Researcher: The target is a bacterial glycoside hydrolase, with this sequence: MVKQENNKMKSRGKSVDKKREKAPEKTVEFTYTAPDAKKVFLAGEFNSWDTRSVPMKKDKKGVWKIKIKLTPGRYEYKFFADDVWVESLPGAEFSYNPFGSQNFIHWVK

The starting design is a 93-residue helical minibinder: LEELIERFIEILFNAPSEIRLHYAQMFKGLMLSQAKKQGFSEEKIERLRERLDEFIRLYKSFARENPSDDPEALRRFREETQRHFEELLRELQ

The two are predicted to dock like this:
């Protein structure tokens, strides 16, 4: 007498606990105009603030660009240009970090 | 640079464990920014970068081995951190 019920549960529902519906990633473009800069990196929450892992590329008009994939949410970021943090982005939303400088905010919808 | 290191150690070791890596990466950028403003040679800046990257690897290893944030392990790592940056300062002279 085996209680091996045949409720073998086809388990379609089992992928449900994986099914915490993850919002799909979106391709997000970050830009920074600095025609005289020689290297610019994007750093932020999405790369643990690493100053080397996300290099940007400058176009012919002096605009640095990078596209990355992010899920919807709020992300703090900064640009690291020629080994110096960019401390001002006119019009950008920001918060202060514990070192007294500004982290900029990007919303991904 | 010495003042930034002292501030960093205080900020890092008084911070919740969840944000320490973030602070370490911010510190790396601040140190590199300061060294550039002070006119360090490219060679010294690269050496500084290498030592900061080494510290971040040490921290990641520490964090992985100490997920409970044991106070005694944290205190020993603080001492290791102090030695690491004392060595760095000597190398930059």
């Amino acid at each position: 007498m085996v209680k091996q019920e045949n409720n073998k549960m086809k388990s379609r529902g089992k992928s449900v606990d994986k099914k915490r519906e993850k919002a799909p990633e979106k391709t997000v473009e970050f830009t920074y105009t600095a025609p005289d800069a020689k290297k610019v990196f994007l750093a932020g929450e999405f790369n643990s603030w690493d100053t080397r892992s996300v290099p940007m590329k400058k176009d012919k008009k002096g605009v640095w660009k990078i596209k990355i994939k992010l899920t919807p949410g709020r992300y703090e970021y900064k640009f690291f240009a020629d080994d110096v943090w960019v401390e001002s982005l006119p019009g950008a939303e920001f918060s202060y970090n514990p070192f007294g400088s500004q982290n900029f905010i990007h919303w991904v919808k | 640079l010495e003042e930034l290191i002292e501030r960093f150690i205080e900020i890092l070791f008084n911070a919740p464990s969840e944000i320490r890596l973030h602070y370490a990466q911010m510190f790396k950028g601040l140190m590199l920014s300061q060294a550039k403003k002070q006119g360090f040679s490219e060679e010294k800046i690269e050496r500084l970068r290498e030592r900061l990257d080494e510290f971040i690897r040490l921290y990641k290893s520490f964090a992985r081995e100490n997920p409970s944030d044991d106070p005694e392990a944290l205190r020993r790592f603080r001492e290791e951190t102090q030695r690491h940056f004392e060595e760095l300062l000597r190398e930059l002279q």

Where does it sit on the target?

Modeller: On a patch of loops and strands. Binder helix 2 lies across target Trp49, Pro98 and Phe99 and reaches Asp82 and Asp83. Helix 1 also meets target Phe99, while helix 3 forms salt bridges with target Arg52. All structures and binding outcomes here are computed predictions, not measurements. Each round is compared with the best design so far, called the reference.

Researcher: The first substitution in the binder is Lys36Gln. This helix 2 lysine hydrogen-bonds to the backbone of target Asp82 and rests against Asp83. Is predicted binding up, down or flat?

Modeller: Down. The variant cannot be placed reliably on the target, so there are no contacts to explain the drop.

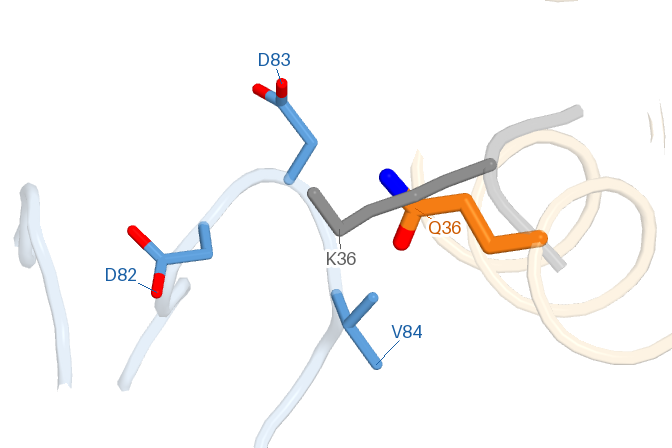
Lys36Gln near target Asp82, Asp83 and Val84, with the old side chain gray, the new one orange and target residues blue. The close-ups each come from a single predicted structure, whose polar contacts are dashed; only those that persist from model to model count as bonds in the text.

Researcher: Gln25, on binder helix 2, lies against target Ser48, Trp49 and Asp50. Does Gln25Tyr strengthen the modelled hold?

Modeller: No, predicted binding stays roughly where it was. Tyrosine keeps target Trp49 and Asp50 but leaves Ser48, so the ring seems to offer no net gain.

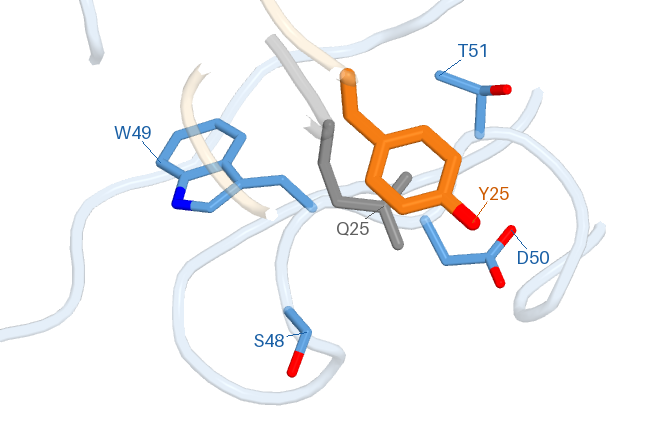
Gln25Tyr beside target Ser48, Trp49, Asp50 and Thr51.

Researcher: Gly29Ala comes with Glu46Arg. The helix 2 glycine grazes target Phe80 and Trp85, and the helix 3 glutamate pairs with target Arg52. Does predicted binding go down?

Modeller: Yes, it goes down, and the modelled pose is uncertain. Alanine may crowd the aromatic rings, or the arginine may repel target Arg52; this round cannot separate the two.

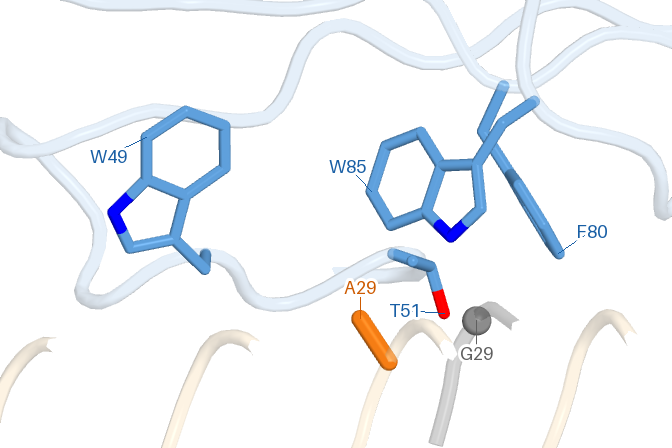
Gly29Ala among target Trp49, Thr51, Phe80 and Trp85.

Researcher: His22, on binder helix 2, packs against target Trp49 and hydrogen-bonds to it. Does His22Trp retain less predicted affinity than the reference?

Modeller: No, it is predicted to retain about the same. Tryptophan loses the hydrogen bond but touches target Trp49, Asn97 and Pro98, while binder Met26 reaches target Lys78. Broader packing may offset the lost bond.

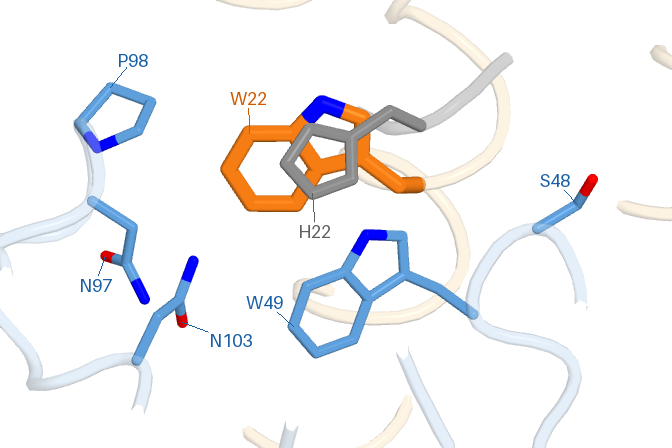
His22Trp with target Ser48, Trp49, Asn97, Pro98 and Asn103.

Researcher: Lys36Asn replaces the lysine that contacts target Asp82 and Asp83. Is computed binding up, down or flat?

Modeller: Flat. Asparagine only skims target Asp82, Asp83 and Val84, suggesting that the lysine's contacts are dispensable. They do not explain why glutamine fares worse.

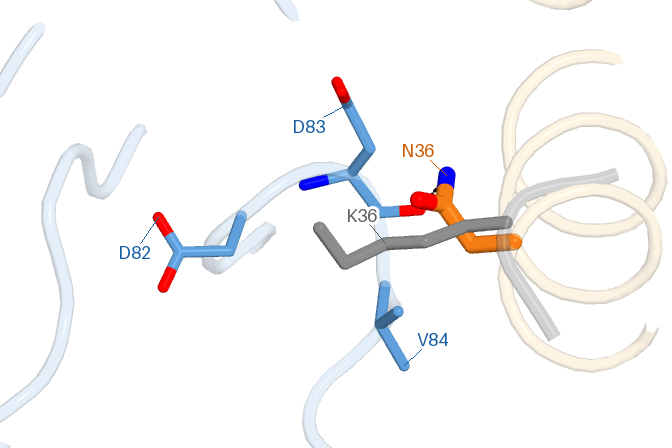
Lys36Asn beside target Asp82, Asp83 and Val84.

Researcher: His22Gly removes the side chain that bonds to and rests on target Trp49. Does it strengthen predicted binding?

Modeller: Yes, predicted binding strengthens greatly, and this becomes the reference. Glycine hardly touches target Ser48 and Trp49, but neighbouring binder Leu21 now settles against target Ser48. Since histidine and tryptophan both do worse, bulk here probably keeps the helix from seating well against that loop, at a cost greater than the hydrogen bond is worth.

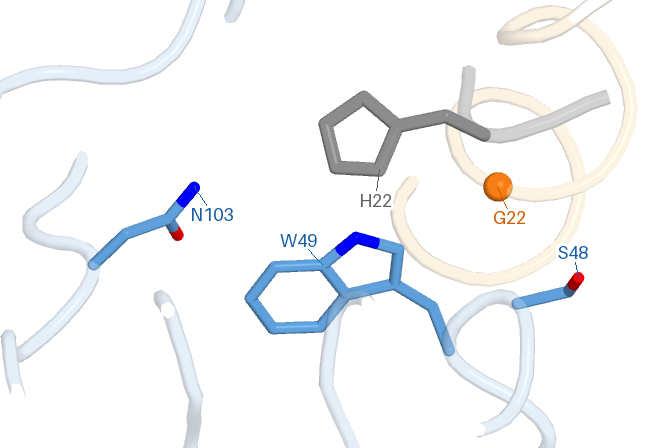
His22Gly near target Ser48, Trp49 and Asn103.

Researcher: Binder Gln25 now touches target Trp49 and Asp50. After Gln25Asn, does modelled binding go down?

Modeller: No, it goes up in the prediction, and Asn25 joins Gly22 in the reference. Asparagine keeps that packing and adds a hydrogen bond to the backbone of target Ser48. Being one methylene shorter likely puts its amide at a better distance from the loop.

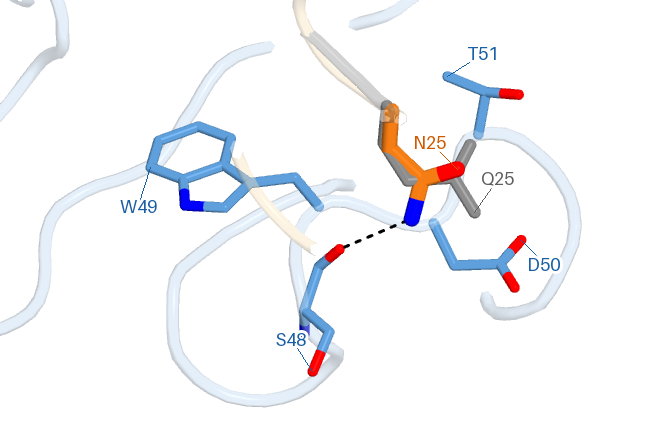
Gln25Asn with target Ser48, Trp49, Asp50 and Thr51.

Researcher: Gly29Met puts a long side chain where glycine just brushes target Phe80 and Trp85. Does it retain less computed affinity?

Modeller: Yes, it is predicted to retain far less. Methionine meets target Phe80, but binder Asn25 loses target Asp50, and binder Met26 loses its backbone hydrogen bond to target Trp85 and its contact with Asn97. The added bulk probably wedges the helix away.

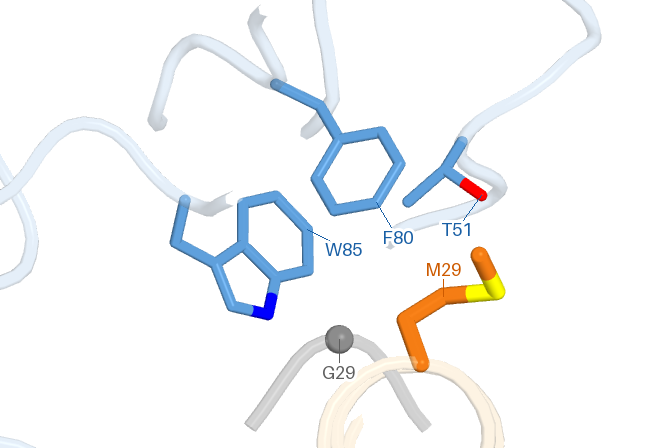
Gly29Met facing target Thr51, Phe80 and Trp85.

Researcher: Leu21Met and Leu30Trp come together on helix 2. Leu21 rests on target Ser48, and Leu30 on target Trp85 and Phe99. Is predicted binding up, down or flat?

Modeller: Down. Met21 scarcely reaches target Ser48, Trp30 keeps target Phe99 without Trp85, and binder Tyr23 loses Phe99. The large indole may fit poorly, though either substitution could be responsible.

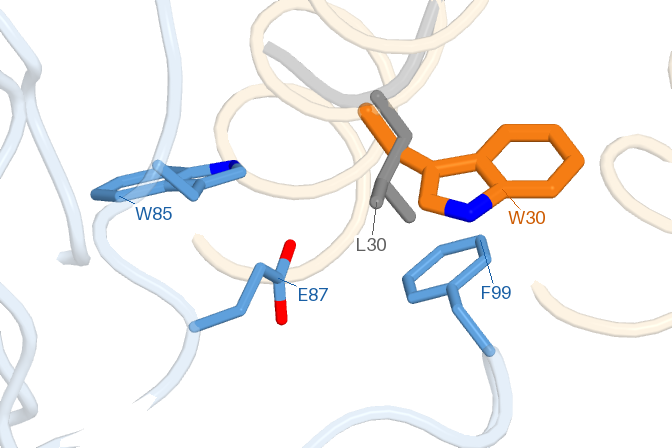
Leu30Trp near target Trp85, Glu87 and Phe99.

Researcher: Leu21Val shortens the binder residue lying on target Ser48. Does that strengthen the predicted hold?

Modeller: No, modelled binding is about unchanged. Valine makes only a glancing contact with target Ser48, so that packing seems to matter little and is unlikely to explain the gain from Gly22 by itself.

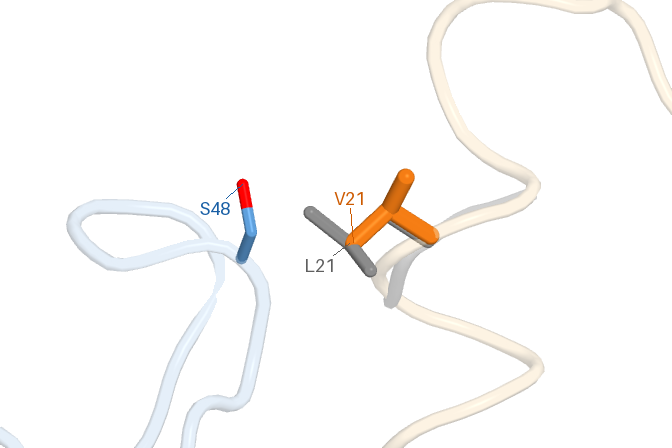
Leu21Val beside target Ser48.

Researcher: Leu4, on binder helix 1, lightly touches target Phe99. Does computed binding fall with Leu4Asn?

Modeller: No, the prediction stays level. Asparagine has no lasting target contact, and binder Leu30 loses target Trp85. Position 4 appears peripheral to the interface.

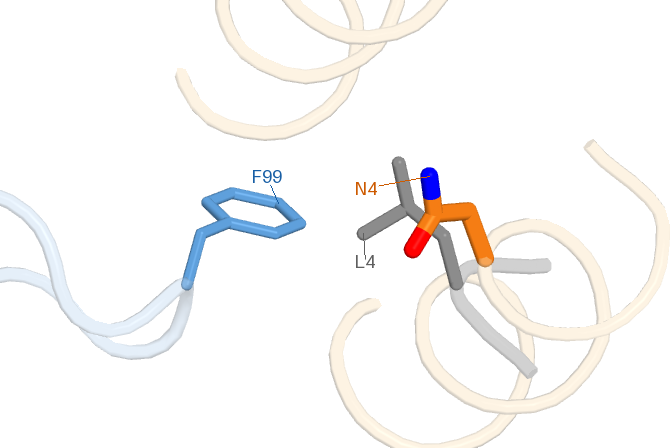
Leu4Asn near target Phe99.

Researcher: In the reference, binder Lys36 bonds to the backbone of target Asp82 and forms a salt bridge with Asp83. Does Lys36Arg retain less predicted affinity?

Modeller: No, computed affinity is about the same. Arginine preserves the positive charge and the salt bridge but loses the backbone bond, which again looks dispensable.

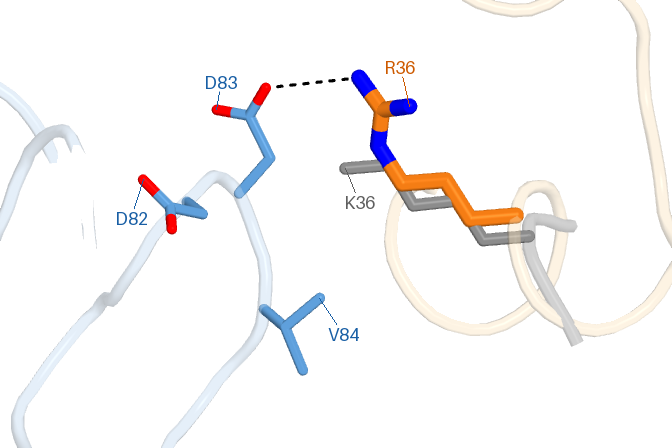
Lys36Arg with target Asp82, Asp83 and Val84.

Researcher: Tyr23Met is paired with Leu30Met. On helix 2, Tyr23 covers target Pro98 and Phe99, while Leu30 meets target Trp85 and Phe99. Is modelled binding up, down or flat?

Modeller: Flat. Met23 keeps target Pro98 and Met30 keeps target Phe99, while binder Arg49 comes near the like-charged target Arg52. Flexible, nonpolar methionines may preserve enough of the packing.

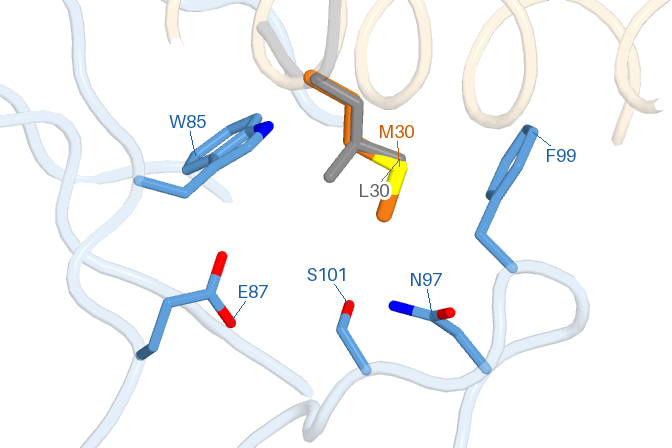
Leu30Met among target Trp85, Glu87, Asn97, Phe99 and Ser101.

Researcher: Phe27, on binder helix 2, sits against target Phe99. Does Phe27Tyr strengthen computed binding?

Modeller: No, predicted binding gets weaker. Tyrosine still meets target Phe99, but binder Leu30 loses target Trp85. That same loss is tolerated with Leu4Asn, so the contacts do not settle the cause. Perhaps the added hydroxyl suits this nonpolar spot poorly.

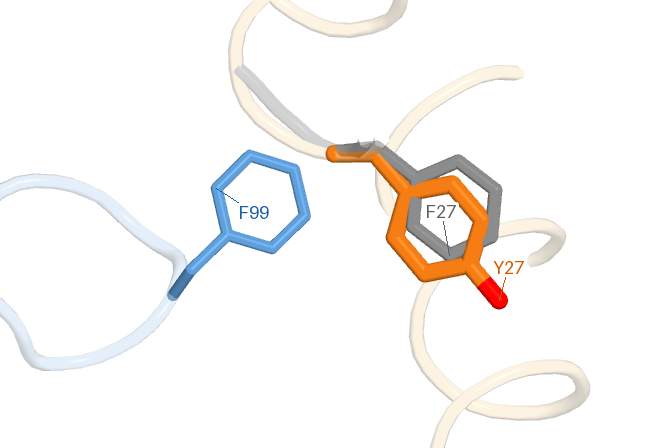
Phe27Tyr beside target Phe99, with the old binder laid onto the new pose.

Researcher: Leu30Glu comes with Ser33Thr, also on helix 2. The leucine lies on target Trp85 and Phe99, and the serine skims target Asp83, Val84 and Trp85. Does predicted binding go down?

Modeller: No, it is predicted to go up, and both substitutions enter the reference. Glu30 keeps the aromatic contacts and hydrogen-bonds to target Ser101. Thr33 packs against target Val84 and bonds to the backbone of Trp85. Binder Lys37 gains a salt bridge with target Glu87, although binder Tyr23 and Met26 lose target Phe99 and Asn97, respectively. Combining carbon packing with a polar group probably helps, but neither substitution can be credited alone.

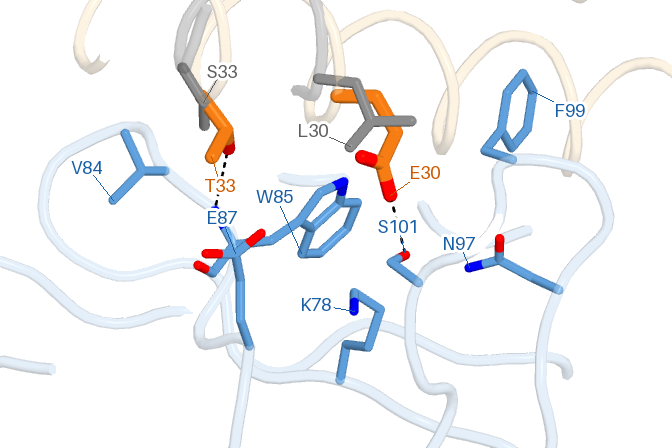
Leu30Glu and Ser33Thr with target Val84, Trp85, Glu87, Phe99 and Ser101.

Researcher: Leu32, on binder helix 2, grazes target Phe80, Asp83 and Val84. Does Leu32Glu retain less modelled affinity?

Modeller: No, predicted affinity is much the same. The glutamate sits near the negative target Asp83, and binder Glu30 loses its aromatic packing. New contacts from binder Leu4 to target Phe99 and binder Met26 to target Asn97 may compensate.

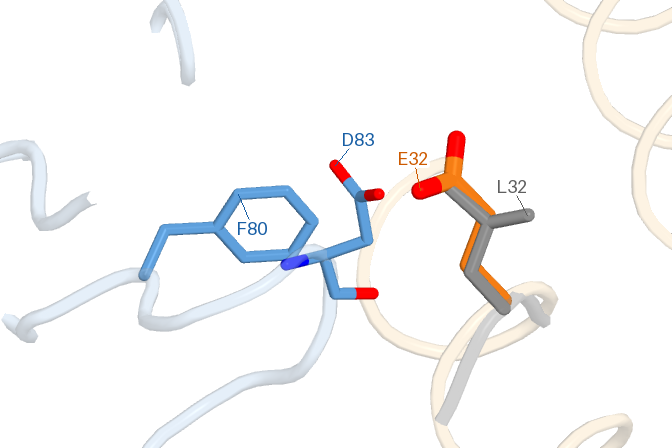
Leu32Glu near target Phe80 and Asp83.

Researcher: Gln38, on binder helix 2, has no consistent contact with the target. After Gln38Met, is predicted binding up, down or flat?

Modeller: Flat. Methionine finds no stable partner either, presumably because this position lies outside the interface.

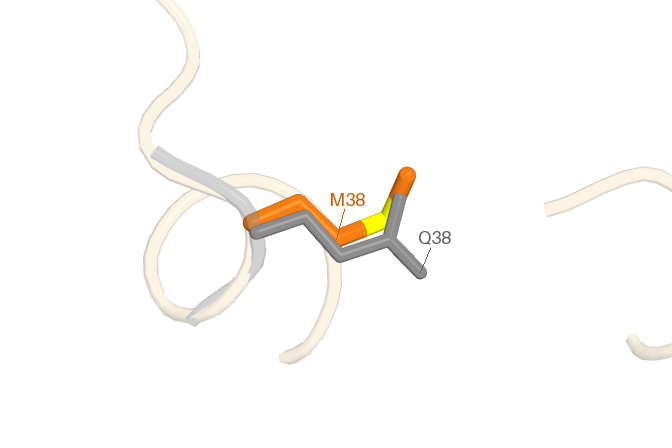
Gln38Met, with no target residue close enough to be drawn.

Researcher: Phe27Arg and Lys37Arg come together on helix 2. The phenylalanine rests on target Phe99, and the lysine pairs with target Glu87. Do they strengthen the modelled hold?

Modeller: No, predicted binding gets far weaker. Arg27 still touches target Phe99 and Arg37 keeps the salt bridge, but binder Glu30 loses target Trp85, Phe99 and Ser101. A charge at position 27 may disturb the nonpolar cluster, in keeping with the tyrosine result, though Arg37 could contribute.

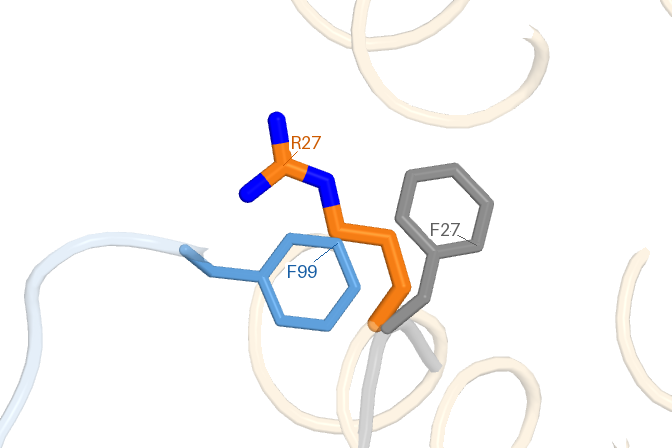
Phe27Arg beside target Phe99.

Researcher: Gly22Leu is paired with Leu32Lys. The glycine brushes target Ser48 and Trp49, and the leucine skims target Phe80, Asp83 and Val84. Does computed binding go down?

Modeller: Yes, it drops sharply in the prediction. Leu22 presses on target Ser48 and Trp49, while Lys32 remains in faint contact with the same neighbours. Binder Leu21, Asn25 and Lys28 lose target Ser48, Asp50 and Thr51, respectively. Restored bulk at position 22 is the likelier cause, although the pair does not isolate it.

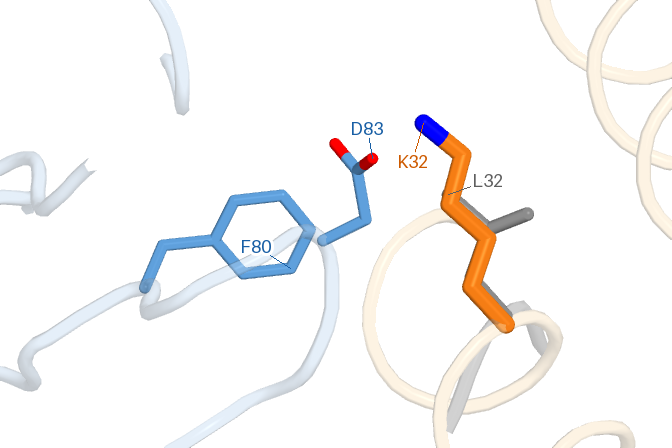
Leu32Lys near target Phe80 and Asp83.

Researcher: Which design is best overall?

Modeller: The one carrying His22Gly, Gln25Asn, Leu30Glu and Ser33Thr. Its predicted binding is far better than the starting design's, and its interface is modelled with confidence: LEELIERFIEILFNAPSEIRLGYANMFKGEMLTQAKKQGFSEEKIERLRERLDEFIRLYKSFARENPSDDPEALRRFREETQRHFEELLRELQ

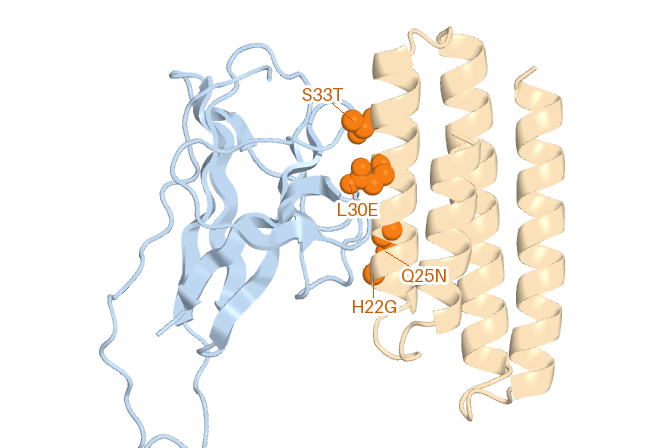
The whole final complex, with the target pale blue, the binder pale orange and side chains that differ from the start as orange spheres.

Researcher: What does this target want from a binder?

Modeller: The predictions favor a helix 2 that can lie close to the surface, with glycine at position 22 beside target Trp49 and at position 29 beside target Phe80 and Trp85. Around target Phe99, they favor keeping binder Phe27, which shares that ring with binder Phe8, Ile11 and Met26, although those three are never varied.

They also favor polar side chains that pack as well as hydrogen-bond: binder Asn25 at the target Ser48 loop and, as a pair, binder Glu30 and Thr33 toward target Ser101, Val84 and Trp85. Salt bridges join binder Lys37, Arg49 and Asp53 to target Glu87, Asp83 and Arg52, respectively, though their individual worth is untested.

Binder positions 4, 21, 32 and 38 each tolerate the single substitution tried, while position 36 accepts asparagine or arginine but fares worse with glutamine. The predictions argue against bulk at 22 or 29 and polar or charged groups at 27. On this surface, an extra contact seems worth little if it unseats the neighbouring ones.